Reading an antibody interface with WhiB, one mutation at a time

The target is the transcription factor WhiB from Streptosporangiaceae, or possibly one domain of it: MTYRSTHSNGHPAFLSAEQVRSRLGGATSLPECVYDPELHTGPRRTIESAEQRAAREQVAREVCADCALRRRCGRYALSVRPSSGVWAGRTAAEIGETTSRVESLEVA

The starting binder is an antibody Fv with a heavy and a light variable domain: VH: QVQLVQSGAEVKKPGASVKVSCKASGYNFLLYEINWVRQAPGQGLEWMGDINPLIVQIQYDKKFQGRVTMTRDTSISTAYMELSRLRSDDTAVYYCARSDNYGDDYGGMDVWGQGTTVTVSS VL: DIQMTQSPSFLSASVGDRVTITCRASQGIDNHLAWYQQKPEKAPKRLIYAASSLSSGVPSRFSGSGSGTEFTLTISSLQPEDFATYYCQQDFYYPDTFGQGTKLEIK

Co-folded model of the target and the binder:
């Protein structure tokens, strides 16, 4: 198998208003990603080339850059430790790298 | 002790740029965001933006977008704020201040620099 | 942008008085509210964070309360060194915003 479905794993784009409130620290407005969820999490039933994914992710980063909730979303993403998607302007891989770097610095 | 020490006062003409430095000591520079806040004479506090020095993630207030640049040099634990195309109403004291981004003591700005007075006059 | 409105803008009080300053946010910010004290020609000093948590080294006569849109800073027994300007600040939504300030003077 050369593809698999991508799950949101709690991505803010798929959260209900009640979940946004509970998971994003009491937020009463919705994050910008709710208006185009697949931009942030990828197409559900197609395989993207590396070039297609990079282009989509760059647009998703730009949407997150204009989001008033980016700081809250960033903290939430660190707690979730996602395996895919763009959260708070960063990919899951970048978030994982940041988590590891912060943990290393706090030990020191 | 935790300390933020800023560069000295600047006098500039309209149209010029100013770059203010903020040197951190006594803590791990990479674990705190640096905010820039200014205060015009007799006025309140105005947030300009912040920078996460670990990942270089920056947010500007849209009021300053296009005129402000926030950077840092991790080798000397120093943050910088540069404001271009200065006008007389940019005359203010400019503060740097840190925010806890990753620890348990988060919320607001717990340590502030002493402030840098920038005077813009012809 | 979240508007932060303080009241009163100006307050005259005597040493020993109980003083209350209020801050109203234009939208809910949960508990993401800080209080600062600023004396003339000095940098602000954080008094309270997370609406009600006392910053290290701040005297226990200072307290904060509130959540959502309405917050208060209380000084239980005013001391001579408490005459200053006080600001509230939210950091829940970008951009961060401050209240306009409350100047506390000697009666």
């Amino acid at each position: 198998m050369t593809y698999r479905s991508t799950h949101s794993n709690g991505h803010p784009a798929f959260l209900s208003a009640e979940q946004v409130r509970s998971r994003l620290g009491g937020a009463t407005s919705l994050p910008e990603c709710v208006y185009d969820p697949e931009l942030h999490t990828g197409p559900r039933r197609t395989i993207e080339s590396a070039e297609q994914r990079a282009a989509r992710e760059q647009v998703a980063r730009e949407v997150c850059a204009d989001c008033a909730l980016r700081r809250r979303c960033g903290r939430y993403a660190l707690s979730v430790r996602p395996s895919s998607g763009v959260w708070a302007g960063r990919t899951a891989a970048e978030i994982g790298e940041t988590t590891s770097r912060v943990e290393s610095l706090e030990v020191a | 002790q935790v300390q933020l020490v800023q560069s000295g006062a600047e006098v500039k003409k309209p149209g010029a740029s100013v770059k203010v430095s903020c040197k951190a000591s006594g803590y791990n520079f990479l674990l705190y965001e640096i905010n820039w806040v200014r205060q015009a004479p007799g006025q309140g506090l105005e947030w300009m933006g912040d920078i996460n020095p670990l990942i270089v993630q920056i947010q500007y207030d849209k009021k300053f977008q296009g005129r402000v640049t926030m950077t840092r040099d991790t080798s000397i634990s120093t943050a910088y704020m540069e404001l271009s195309r200065l006008r007389s109403d940019d005359t203010a004291v400019y503060y740097c201040a840190r925010s806890d981004n990753y620890g348990d003591d988060y919320g607001g700005m717990d340590v502030w620099g002493q402030g840098t007075t920038v005077t813009v006059s012809s | 942008d979240i508007q932060m409105t303080q009241s009163p803008s100006f307050l005259s009080a005597s040493v020993g008085d109980r003083v209350t300053i209020t801050c109203r946010a234009s939208q809910g910010i949960d508990n993401h509210l800080a209080w600062y004290q600023q004396k003339p020609e000095k940098a602000p000093k954080r008094l309270i964070y997370a609406a009600s948590s006392l910053s290290s080294g701040v005297p226990s006569r200072f307290s904060g309360s509130g959540s959502g849109t309405e917050f208060t800073l209380t000084i239980s027994s005013l001391q001579p060194e408490d005459f200053a300007t006080y600001y509230c600040q939210q950091d829940f939504y970008y951009p961060d915003t401050f209240g306009q300030g409350t100047k506390l003077e000697i009666k």

The site on WhiB takes in a loop from L24 to S29, an arginine-rich stretch from A65 to L78, a loop from A88 to R90, and a helical face from T98 to E106. Binder residues are labelled heavy or light, and numbering runs sequentially along each chain, without an antibody numbering scheme. Each step makes one mutation in the parent, the best design so far. However plausible they seem, the structures and binding effects here are all computed, not measured.

Suppose heavy I58Y were present. Would the antibody be predicted to become a poorer binder of WhiB? No, about as good as before. In CDR-H2, the isoleucine only grazes target R70. The tyrosine hydrogen-bonds to that arginine through its backbone, and the backbone of heavy L54 gains a bond to target R101. Neither bond uses the new ring, and they bring no clear benefit, so the parent stays.

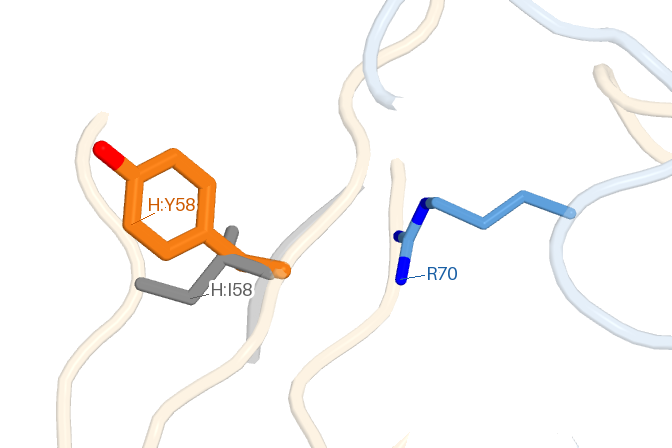
Heavy I58Y beside target R70, with the old side chain in gray, the new one in orange and the target's residues in blue. These views use one predicted model apiece and draw its polar contacts as dashes; the text goes by what most predictions agree on, which may be fewer bonds.

Might the heavy N101S variant be expected to bind more poorly? No; it should bind better. Both residues hydrogen-bond to target R75 through the backbone of CDR-H3, so the contacts do not explain the gain. Perhaps the smaller serine sits more comfortably in the loop. The mutation is carried forward.

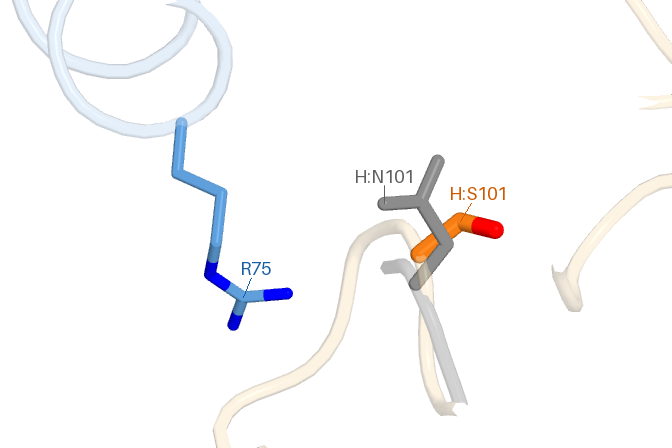
Heavy N101S beside target R75.

Does heavy G103K weaken predicted binding? No, it is essentially unchanged. The glycine, in CDR-H3, makes a backbone hydrogen bond to target R75, whereas the lysine just brushes target E106. Heavy S101 and heavy Y106 also lose their contacts with R75. Attraction between lysine and glutamate may offset those losses, but the parent keeps its glycine.

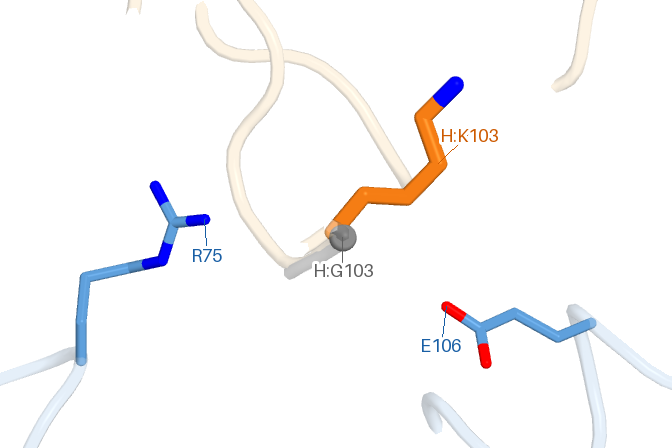
Heavy G103K with target R75 and E106.

Good or bad for predicted binding: heavy Q59Y? Good. The glutamine in CDR-H2 hydrogen-bonds to target R70 and the backbone of target A65. Tyrosine gives up those bonds to lie against target D66 and R70. Elsewhere, light Q27 gains a hydrogen bond to target S29, and light Y93 settles against the same serine. A broad ring along an arginine may be worth more than polar bonds for which water competes. The tyrosine joins the parent.

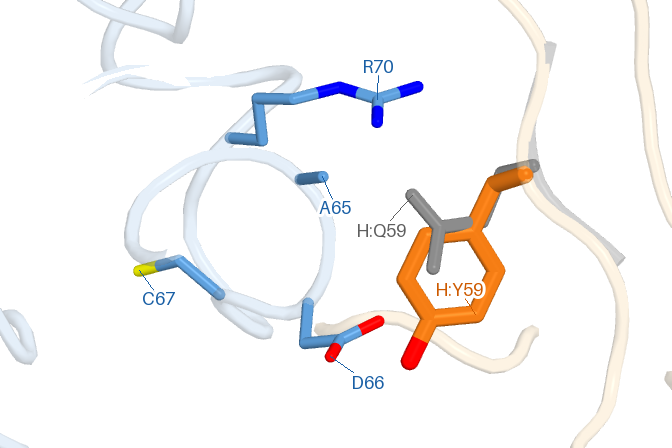
Heavy Q59Y with target A65, D66, C67 and R70.

Suppose light Y93L were present. Would the modelled antibody become a poorer binder? Yes, a poorer one. This CDR-L3 tyrosine hydrogen-bonds to target T28 and S29 while resting against target S29, A68 and L69. Leucine keeps only the nonpolar contacts with A68 and L69. Its shorter side chain has no hydroxyl, and losing hold of the target loop probably explains the decline. The tyrosine stays.

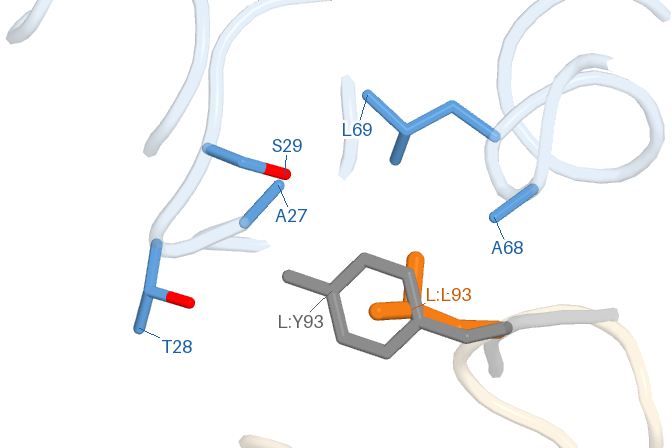
Light Y93L with target A27, T28, S29, A68 and L69.

Might the light Y94E variant be expected to bind more poorly? Yes, much poorer binding is expected. The tyrosine, also in CDR-L3, forms a backbone-to-backbone hydrogen bond with target A68 and nestles against target A68, R70 and R71. Glutamate looks like a natural partner for the arginines, yet the variant cannot be placed reliably on the target. Opposite charge seems no substitute for the ring's surface, and the mutation is dropped.

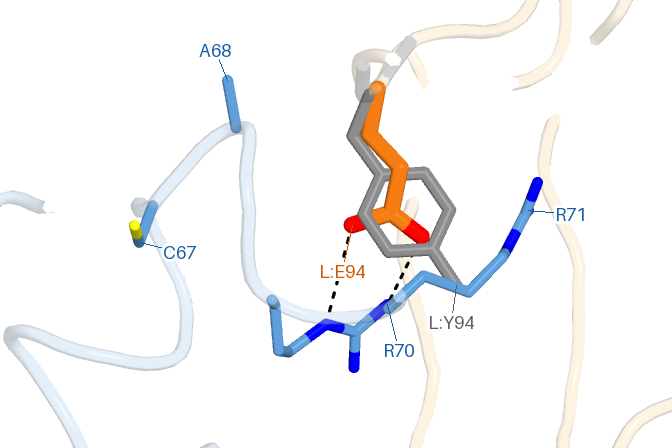
Light Y94E with target C67, A68, R70 and R71.

Does light D30S make the antibody a weaker binder? No, it is predicted to be a stronger one. In CDR-L1, the aspartate leans on target G26, while serine hydrogen-bonds to the backbone of target G25. Light Y93 loses a hydrogen bond to target T28 along the way. A small neutral hydroxyl may suit this glycine stretch, which offers no positive side chain to balance an acid. The serine is kept.

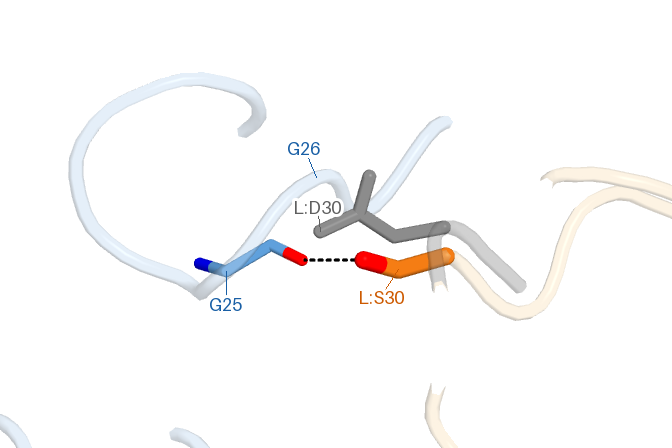
Light D30S with target G25 and G26.

Good or bad for predicted binding: heavy N28W? Bad, by a wide margin. The asparagine in CDR-H1 scarcely reaches target L105, and tryptophan presses against both target L105 and E106. The added contact does not explain the loss, though so bulky a ring might strain the loop or crowd the edge of the site. The parent is unchanged.

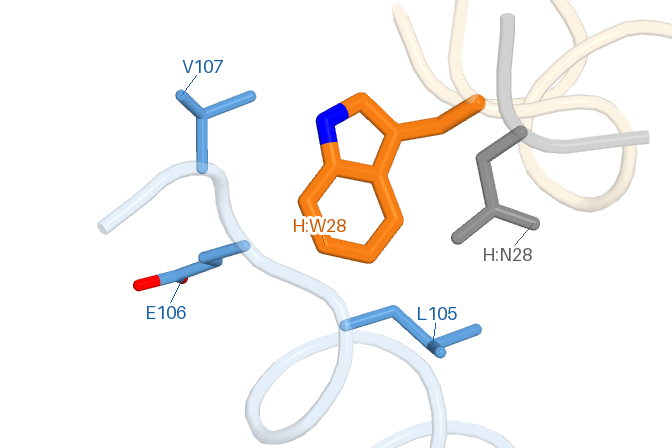
Heavy N28W with target L105, E106 and V107.

Suppose light F92V were present. Would the antibody be expected to become a poorer binder? Yes, a far poorer one. This CDR-L3 phenylalanine spans target G25, G26, A27 and R72, linking the target's loop with its arginine-rich stretch. With valine, no dependable binding arrangement emerges. Short and branched close to the backbone, valine probably cannot fill that space. The parent retains phenylalanine.

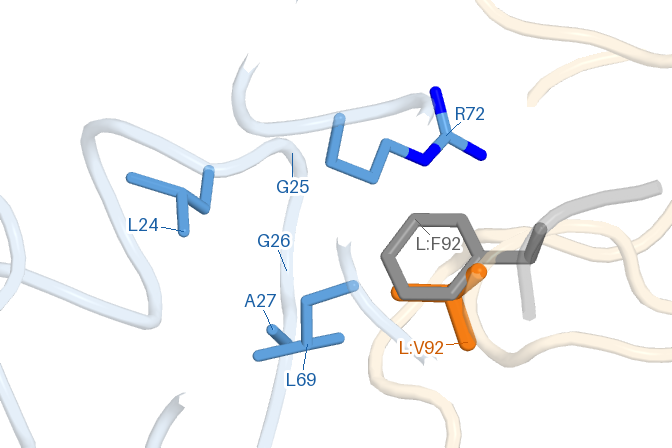
Light F92V with target L24, G25, G26, A27, L69 and R72.

Might the light D96F variant be expected to bind more poorly? Yes, and the expected loss is large. The aspartate in CDR-L3 forms a salt bridge with target R71, while the variant's position on the target is uncertain. The likely trouble is that phenylalanine takes a counter-charge away from the arginine and puts nonpolar bulk in its place. The aspartate stays.

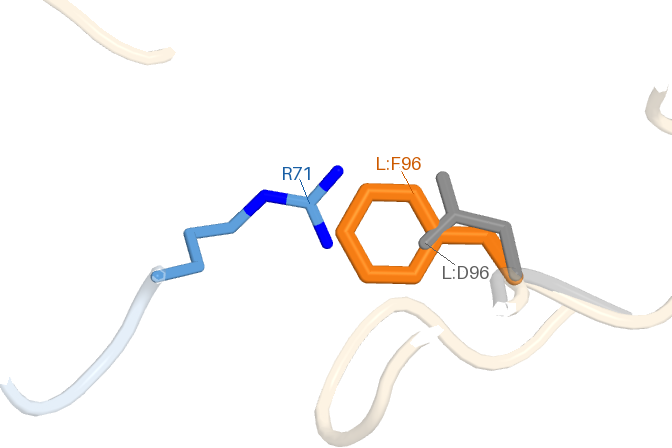
Light D96F, laid onto the parent's pose, beside target R71.

Does heavy G103K, made in the current parent, weaken predicted binding? No, it strengthens it. Here the glycine only skims target R75, and lysine lightly touches both target R75 and E106. Since this mutation's earlier test, the parent has acquired heavy Q59Y and light D30S, and its glycine no longer has a hydrogen bond to lose. Attraction to E106 may therefore come at less cost, although such faint contacts leave the reason open. The lysine is carried forward.

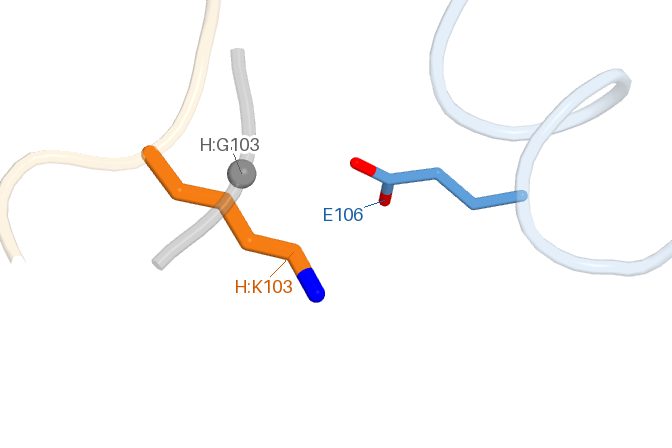
Heavy G103K beside target E106.

Good or bad for predicted binding: light Y94R? Very bad. Where tyrosine fits against target A68, R70 and R71, arginine yields no trustworthy model of the complex. Repulsion from the target's arginines may contribute, but glutamate fares badly here too. The explanation that fits both is that this spot prefers an uncharged ring, which the parent keeps.

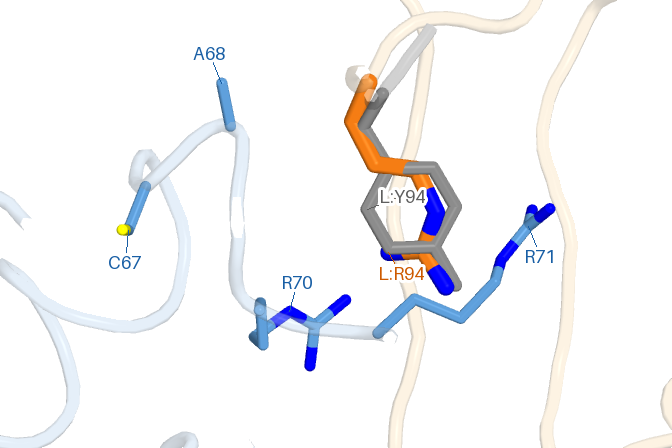
Light Y94R with target C67, A68, R70 and R71.

Suppose heavy L31F were present. Would predicted binding become poorer? Yes, it would. The leucine in CDR-H1 rests on target L105, and phenylalanine spreads across target V102, L105 and E106. As at heavy position 28, a larger aromatic touches more of this helix and does worse, for reasons the contacts do not reveal. The leucine remains.

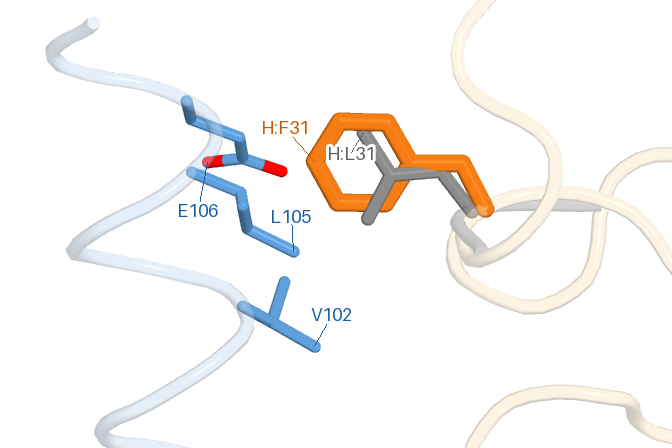
Heavy L31F with target V102, L105 and E106.

Might the light F92L variant be expected to bind more poorly? No; the prediction is better binding. Leucine preserves the ring's contacts with target G25, A27 and R72, and light S30 takes over the contact with target G26. The hydrogen bond to the backbone of G25 passes from light S30 to light H32, which gives up its bond to R72. Light Q27 gains a bond to target S29 as light Y93 loses one. Leucine reaches farther than valine and is less bulky than phenylalanine, so it may fill the space while letting its neighbors adjust. It enters the parent.

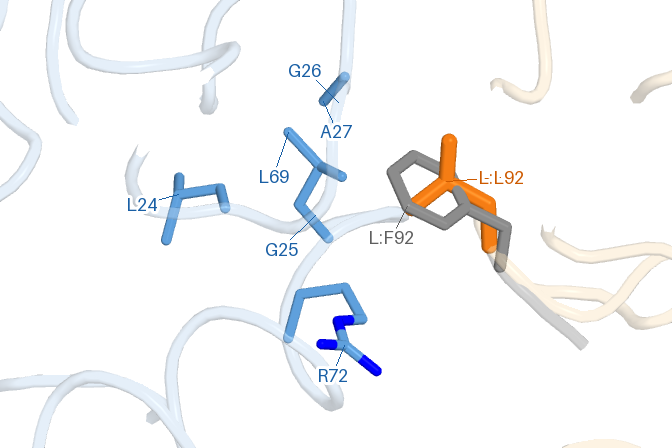
Light F92L with target L24, G25, G26, A27, L69 and R72.

Does light D91Q make the antibody a weaker binder? No, computed binding is about the same. Aspartate and glutamine both hydrogen-bond to target R71 through the backbone of CDR-L3, which may be why removing this charge matters so little. The parent stands.

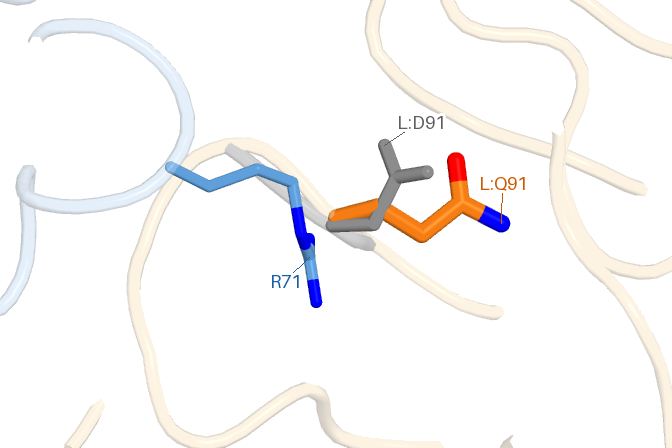
Light D91Q beside target R71.

The best design overall carries heavy Q59Y, N101S and G103K together with light D30S and F92L. It is predicted to bind far better than the start, and its interface is modelled with confidence. Its sequence is: VH: QVQLVQSGAEVKKPGASVKVSCKASGYNFLLYEINWVRQAPGQGLEWMGDINPLIVQIYYDKKFQGRVTMTRDTSISTAYMELSRLRSDDTAVYYCARSDSYKDDYGGMDVWGQGTTVTVSS VL: DIQMTQSPSFLSASVGDRVTITCRASQGISNHLAWYQQKPEKAPKRLIYAASSLSSGVPSRFSGSGSGTEFTLTISSLQPEDFATYYCQQDLYYPDTFGQGTKLEIK

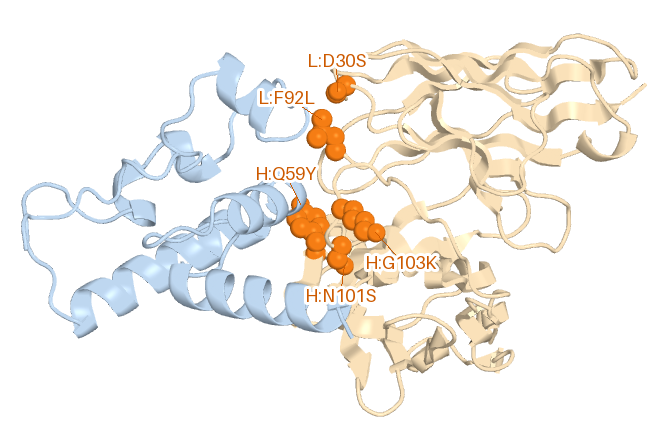
The whole final complex, with the target in pale blue, the binder in pale orange and the side chains that differ from the start as orange spheres.

The predictions favor a binder that meets WhiB's arginines with both charge and shape. Target R71 forms salt bridges with heavy E33, heavy D50 and light D96, although only the last of these acids is tested by mutation. Tyrosines at heavy 59 and light 94 lie along target R70, and the backbone of CDR-H3 holds target R75. In that loop, serine is preferred at heavy 101, while the benefit of lysine at heavy 103 depends on the rest of the design.

Along the target loop from G25 to S29, the predictions favor a small neutral serine at light 30, a medium-sized nonpolar leucine at light 92, and a tyrosine at light 93 that can both pack and hydrogen-bond. They argue against either charge at light 94, a ring in place of the acid at light 96, a side chain as short as valine at light 92, and bulky aromatics at heavy 28 or 31 beside target L105.